# A nanobody against the copper chaperone PCu(A)C

The surface this nanobody covers on PCu(A)C, a copper chaperone from Sphingopyxis, is made of strands and their neighbouring loops. The strands present methionine, valine, leucine and aromatic side chains, while the loops are rich in glycine, alanine, proline and acidic residues.

Target sequence: MKYLPLFAVVASAAMLTGCNEAKVAEKPLNVVSGHIVMPAAPDGPAVGYFRVQGGPQPVQLVAVTADLAQRVEMHETKKENGVLTMEELDAADVPAKGELVFKQGGKHLMIWGINGAAVRAGKLPMQFLFTNNNNDRILFDMVIKPAAGAEAGEGDVPLPPSHEGMKH

Starting nanobody: QVKLEESGGGLVQAGRSLRLSCAASEHILSSSQLGWFRQAPGKERESVAVIMSALGLRSYADSVKGRFTISRDNAKKTLYLQMNSLKPEDTAVYYCAADRGPKYIFDSWGQGTQVTVSS

Structure prediction before any mutation:
């Protein structure tokens, strides 16, 4: 009787293994890192930097708040003719499946009036509000770091006199 | 009451140096931004040099980079602008300014000091 090779190959092993590919879980919208640099001057603002992992949908970060601070604002550094300026941001885009980064020289938080309890704890709990997140806030504890460059570039370095003795 | 006061302006020959001083209160010197601006006749006021205190950064207009230095002395309550290798194009009224408010705009200004650079 003739050989019947086709039934064994068509069977089942390929369908069972091939049909069970796992979907990679989509990453949720989340705040994944962040820190605060305390001001060198007592009544100056602290500066916050952080990173947001985008979820499946594009959203905007529209507010950042802290119960243990008086005021938080989002800002962006711009450069015009060599001079840096700061502009307040009303919102910052979070691309779907991408990221939003607040870093030195780019976007940053300005934070006034951090409570002494947060400073002693070495962290500031913050709340991040996004569009299209069912009004749910994402909570993240920002690590507090000492003032950056507190002594660098803040003092007057005497220059050799060239003209001062000739003016009144 | 004036909270910012410039001094050190005057007439100077091209190629020479001049140092401007800005007396300010401790509260002004703790501002998020401090800067020097200038306005030549018939021109708009322009930024010359800025300290972004919270960010620990200093920046300069391209036209003055390498010649001018902004600095701050908190003990003397003074903001400085060291101006080297002066050119006739640097002739202007120079203002010191601070960003005191939450809007990150320069909202406190001195009265200005005239700098005139002769060829």

All structures and binding effects described here are computed, and none is measured. Numbering runs sequentially along each chain, without an antibody scheme. Each variant is made from and compared with the parent, the best design up to that point.

## CDR1 and CDR2 on the strand face

With p.Gln33Ile + p.Ala54Val, predicted affinity falls. In the parent, binder Gln33 in CDR1 rests against target Met86, and binder Ala54 in CDR2 grazes target Pro45, Val47 and Met110. Both new side chains branch close to the backbone, which may be awkward here, but the variant cannot be placed reliably on the target and their effects cannot be separated.

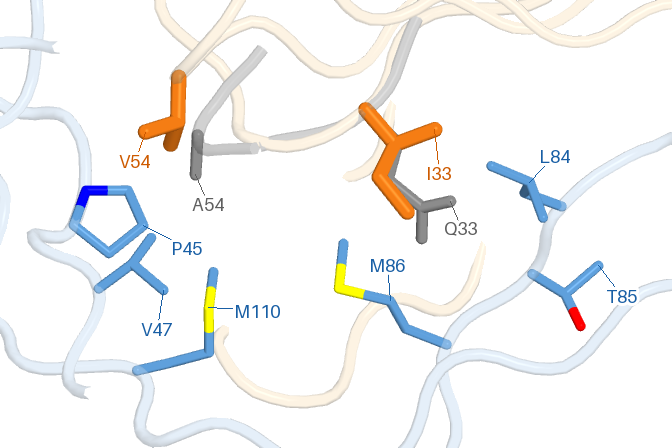
The replacements p.Gln33Ile + p.Ala54Val are laid onto the parent's pose near target Pro45, Met86 and Met110, with old side chains gray, new ones orange and target residues blue. These views use one predicted model apiece and draw its polar contacts as dashes; the text counts only contacts that most of the models share.

The pair p.Ser32Trp + p.Ser59Tyr also lowers predicted affinity. Binder Ser32 lightly touches target Pro45, Met86 and Met110, while binder Ser59 lies against target Val83 and Leu84 and hydrogen-bonds to the latter's backbone. No dependable pose emerges with the two aromatic rings, perhaps because one or both crowd the interface. The starting design remains the parent.

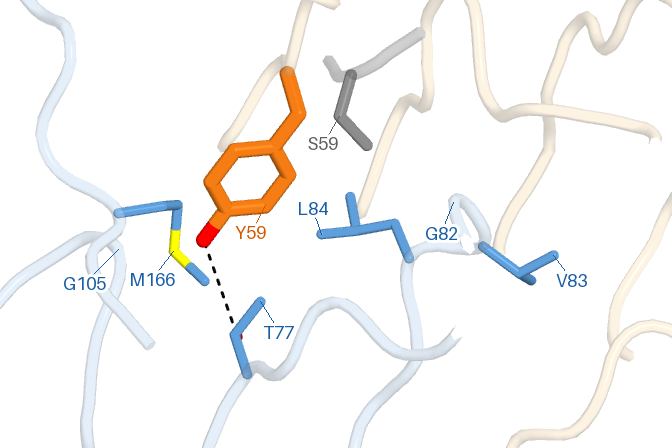
The p.Ser59Tyr replacement is shown near target Val83 and Leu84.

## CDR3 beside target Met86

Predicted affinity rises with p.Lys103Arg + p.Tyr104Gly. Binder Lys103 has no lasting contact, and arginine just reaches target Glu88, a complementary charge. Binder Tyr104 lies against target His75, Met86, Met110 and Trp112, whereas glycine only brushes His75, Met86 and Glu87. Losing the ring may let the nanobody settle into its new position, although neither replacement can be credited alone. Both are carried forward.

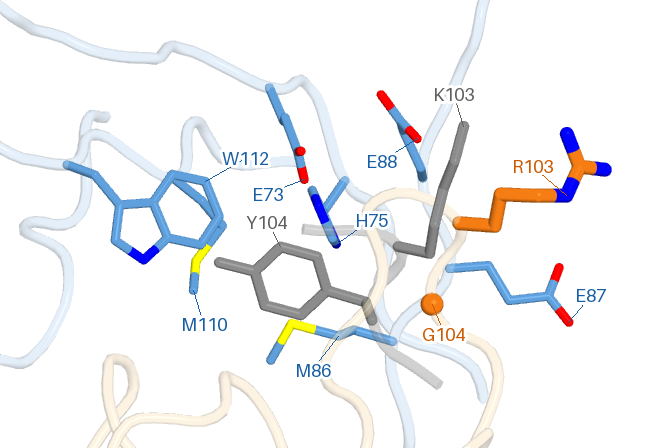
The pair p.Lys103Arg + p.Tyr104Gly is shown with target His75, Met86, Glu88 and Trp112.

Next, p.Gly104Asn makes predicted affinity fall sharply. The glycine's light contacts with target His75, Met86 and Glu87 give way to a complex too uncertain to read. Since glycine is favored over both tyrosine and asparagine in these comparisons, the loop probably needs its small size or its backbone freedom.

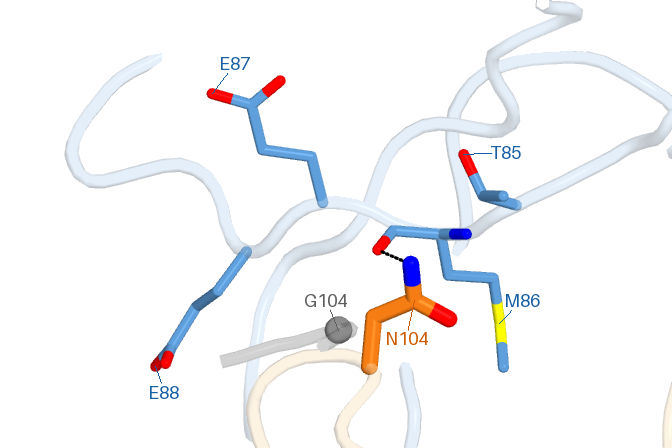
The p.Gly104Asn replacement is shown beside target Met86 and Glu87.

## CDR2 and the target's loops

On its own, p.Ala54Val reduces predicted affinity. In this parent, binder Ala54 sits snugly against target Pro45 and Met110, and valine again yields no trustworthy pose. The likely reading is that the space suits one methyl group, and a branched side chain overfills it.

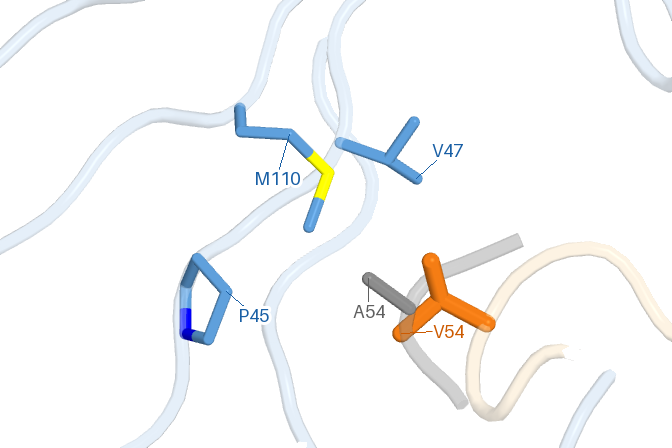
The p.Ala54Val replacement is shown among target Pro45, Val47 and Met110.

A large fall in predicted affinity follows p.Leu57Gly. Binder Leu57 only skims target Leu84, Gln104, Glu151 and Ala152, yet with glycine the binding position becomes uncertain. Such light contacts hardly explain the loss, so leucine may also help CDR2 hold its shape.

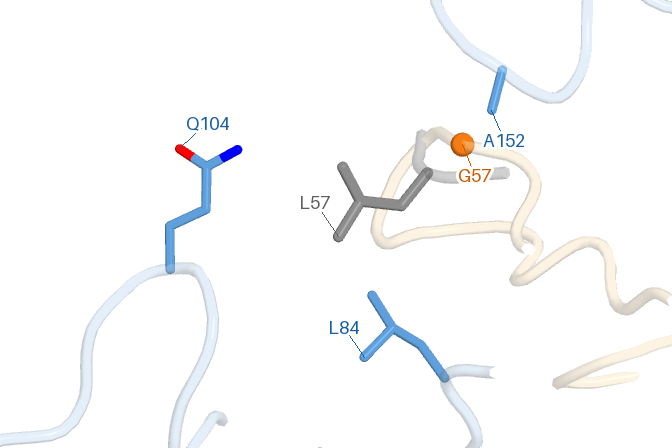
The p.Leu57Gly replacement is shown near target Leu84, Gln104 and Ala152.

With p.Gly56Arg, predicted affinity rises. Binder Gly56 makes only glancing contact with target Glu151. Arginine lies along that residue and hydrogen-bonds to the backbone of target Ala148, so a long, positive hydrogen-bond donor appears to suit this acidic loop. As the nanobody adjusts, its Ser30 and Ser32 engage target Trp112, while its Asp62 loses a backbone hydrogen bond to target Asn81. Arg56 joins the parent.

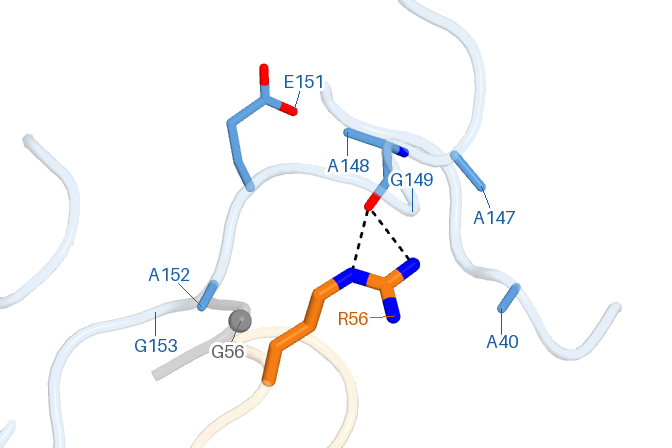
The p.Gly56Arg replacement is shown with target Ala148 and Glu151.

## Around target residues 83 to 86 and Pro45

Predicted affinity drops steeply with p.Phe106Ile. Binder Phe106 in CDR3 has only a faint contact with target Thr85, and isoleucine keeps none. The nanobody moves, gaining contacts from its Arg56 and Arg58 to target Met38 and Gly155 but losing the CDR1 contacts with target Trp112. The ring may therefore matter mainly by supporting the binder's orientation.

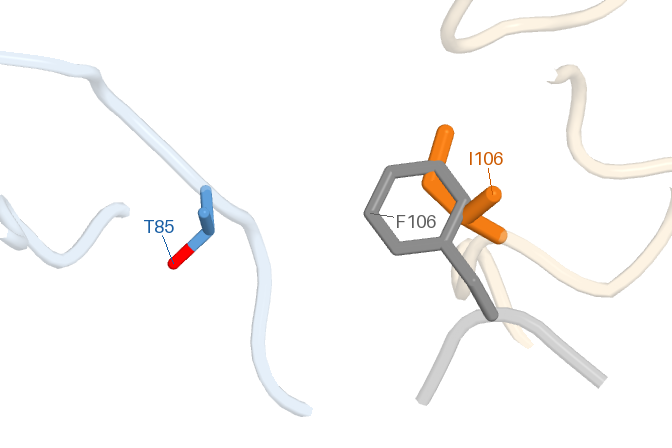
The p.Phe106Ile replacement is shown beside target Thr85.

The combination p.Ser31Asn + p.Arg58Thr raises predicted affinity. At binder position 31, the longer asparagine turns a slight touch on target Pro45 into firm contact. At position 58, arginine brushes target residues 155 to 157, and threonine just as lightly meets target Glu154 and Pro158.

In the altered pose, binder His27 hydrogen-bonds to target Asp43, and binder Gln33 transfers its hydrogen bond from the backbone of target Met86 to that of Leu84. Binder Ser30 and Ser32 leave target Trp112. Both replacements are kept, with their separate contributions unknown.

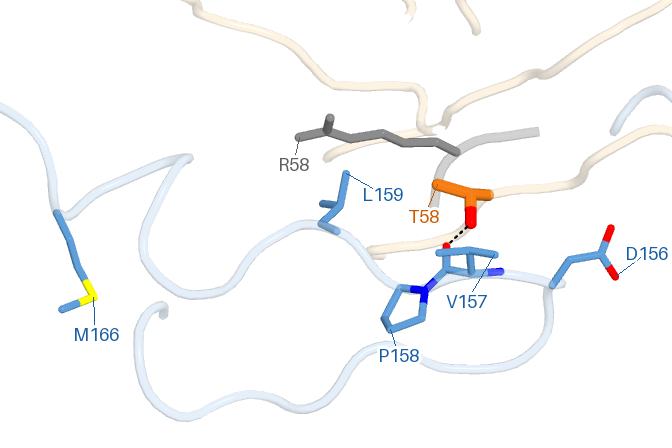
The p.Arg58Thr replacement is shown near target Asp156, Val157 and Pro158.

A further rise in predicted affinity comes with p.Pro102Val. Binder Pro102 in CDR3 contacts target Met86 and shares a backbone-to-backbone hydrogen bond with it. Valine preserves both and adds contact with target Thr85, while a change in pose brings binder Met52 onto Met86. Valine favors an extended backbone, which plausibly helps it lie along this strand, and it stays in the parent.

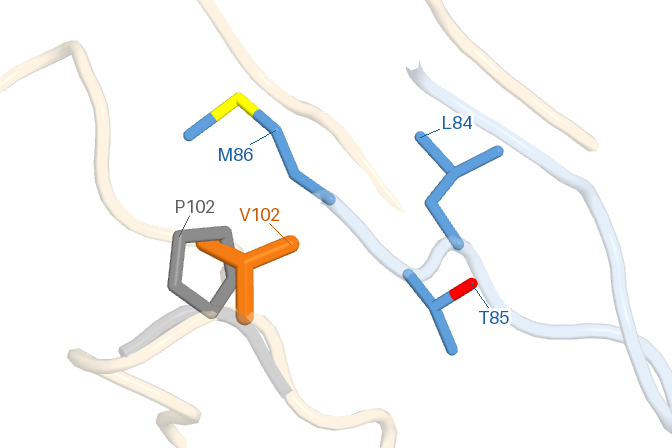
The p.Pro102Val replacement is shown against target Thr85 and Met86.

For p.Gln33Tyr + p.Leu55Ile, predicted affinity falls a long way. Binder Gln33 touches target Leu84 and bonds to its backbone. Binder Leu55 nestles among target Val47, His108 and Met110, and its backbone hydrogen-bonds to target Gln104. The variant has no well-defined pose. Either the bulky ring or isoleucine's different branching could spoil a close fit.

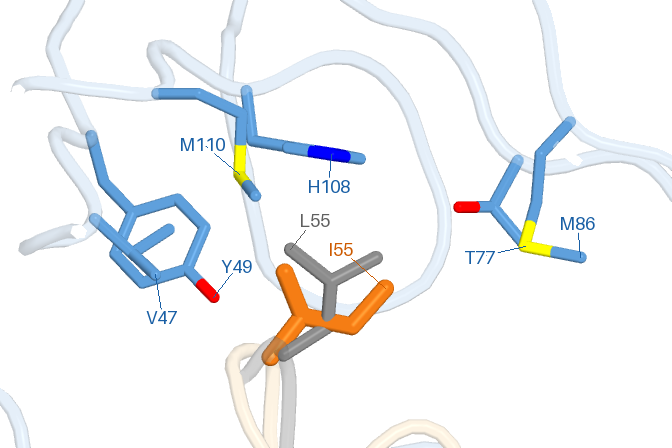
The p.Leu55Ile replacement is shown among target Val47, His108 and Met110.

The single replacement p.Gln33Thr lowers predicted affinity. Threonine loses both the contact with target Leu84 and the hydrogen bond to its backbone. The binder shifts, its Asn31 sliding from target Pro45 to Gly44 and its framework Phe37 leaving target Val83. Glutamine seems to offer a combination of reach, slimness and hydrogen bonding that threonine, isoleucine and tyrosine lack, though only threonine is tested alone.

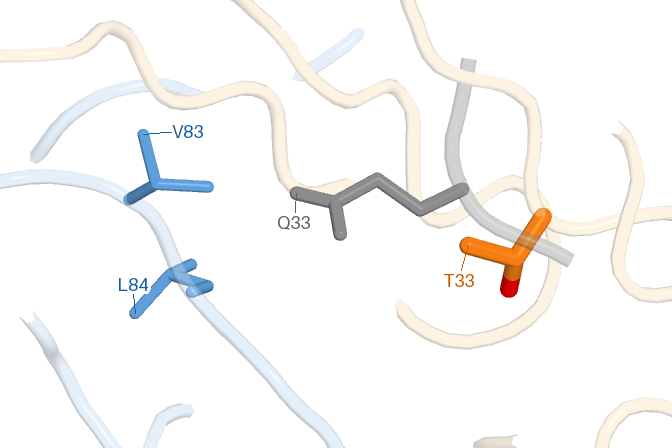
The p.Gln33Thr replacement is shown near target Val83 and Leu84.

## CDR1 at target Asp43

Predicted affinity is essentially unchanged by p.Leu29Pro. Binder Leu29 leans on target Asp43, which proline only grazes, and a contact with target Leu84 passes from binder Met52 to Val102. Contact between a hydrocarbon side chain and an acidic loop residue probably contributes little. The parent keeps leucine.

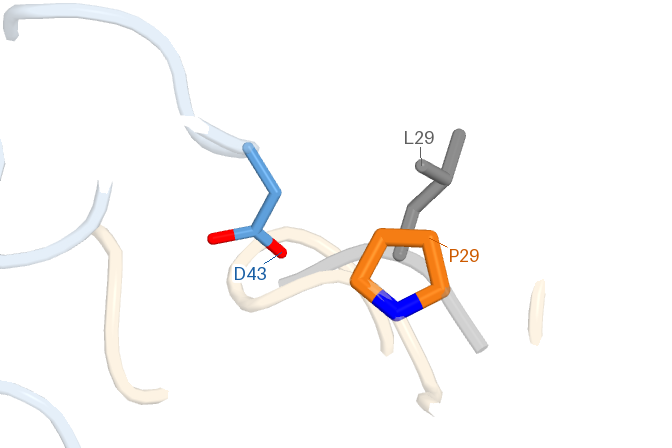
The p.Leu29Pro replacement is shown beside target Asp43.

## CDR3 along target residues 83 to 86

With p.Phe106Tyr, predicted affinity falls heavily. Binder Phe106 now rests on target Val83, but tyrosine makes no persistent contact. In the displaced pose, binder Gln33 loses target Leu84, and binder Asn31 trades target Pro45 for Asp43 and Gly44. Taken with the isoleucine result, this suggests a need for both an aromatic shape and a nonpolar tip.

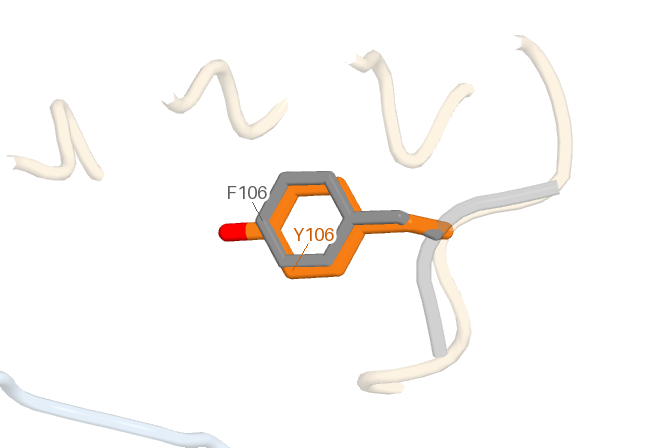
The p.Phe106Tyr replacement is shown with the parent laid onto the new pose and no target residue close enough to draw.

The pair p.Val102Phe + p.Ile105Arg brings predicted affinity down. Phenylalanine at binder position 102 keeps contact with target Met86 and reaches Met110 and Trp112, but gives up Thr85 and the backbone hydrogen bond to Met86. Neither residue at position 105 holds a contact. Binder Asn31 moves from target Pro45 to Trp112, and binder Gln33 from target Leu84 to Met86. The larger ring may pull CDR3 off the strand, though an effect of the arginine cannot be excluded.

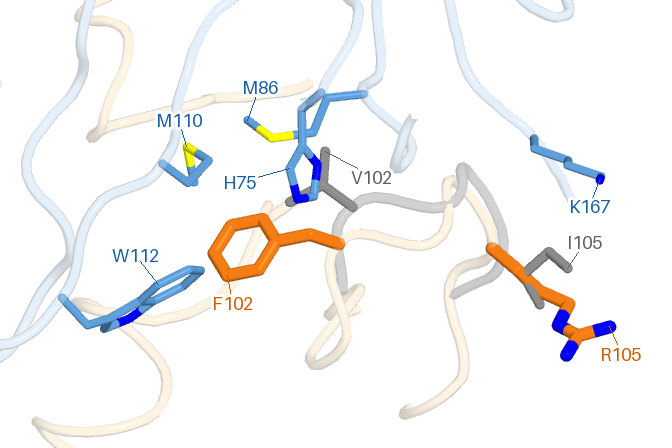
The pair p.Val102Phe + p.Ile105Arg is shown near target Met86, Met110 and Trp112, with the parent laid onto the new pose.

## The assembled interface

The best design overall carries p.Ser31Asn + p.Gly56Arg + p.Arg58Thr + p.Pro102Val + p.Lys103Arg + p.Tyr104Gly. Its predicted affinity is far above the starting design's, and its interface is modelled with confidence. Binder Arg56 ends up against target Ala40, with its side chain bonded to the backbone of target Met38.

Final nanobody: QVKLEESGGGLVQAGRSLRLSCAASEHILSNSQLGWFRQAPGKERESVAVIMSALRLTSYADSVKGRFTISRDNAKKTLYLQMNSLKPEDTAVYYCAADRGVRGIFDSWGQGTQVTVSS

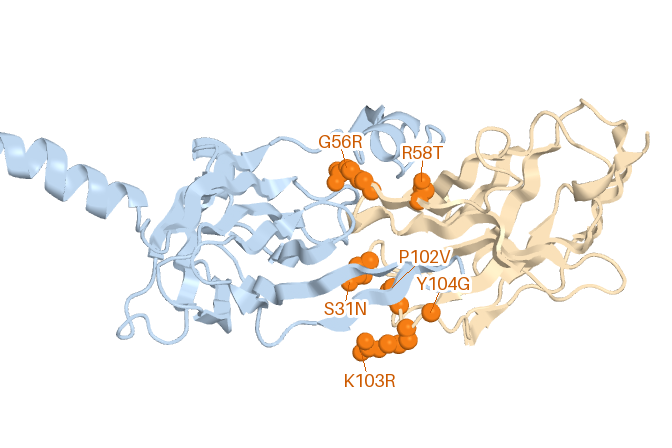
The final complex is shown with the target pale blue, the binder pale orange and the side chains that differ from the start as orange spheres.

## What the predictions favor

The predictions favor a binder that follows target residues 83 to 86, combining nonpolar cover with hydrogen bonds to the strand's backbone. Binder Gln33 bonds to target Leu84, and a compact Val102 pairs with target Met86. Binder Phe37, Val50, Met52, Leu57 and Phe106 cover target Val83, Leu84 and Met86.

Beside that strand, target Val47, His108 and Met110 accommodate binder Leu55, and target Pro45 suits a small Ala54 with Asn31 alongside. The target's loops favor a long hydrogen-bond donor at binder position 56, and CDR3 fares best with glycine at 104.

The changes to avoid are valine at binder position 54, glycine at 57, asparagine at 104, threonine at 33, and isoleucine or tyrosine at 106. Large rings at 32, 33, 59 and 102, and isoleucine at 55, are suspect, although each is tested only in a pair. Contact with target Trp112 appears dispensable, and the predictions favor keeping the hydrogen bonds along the strand over reaching for it.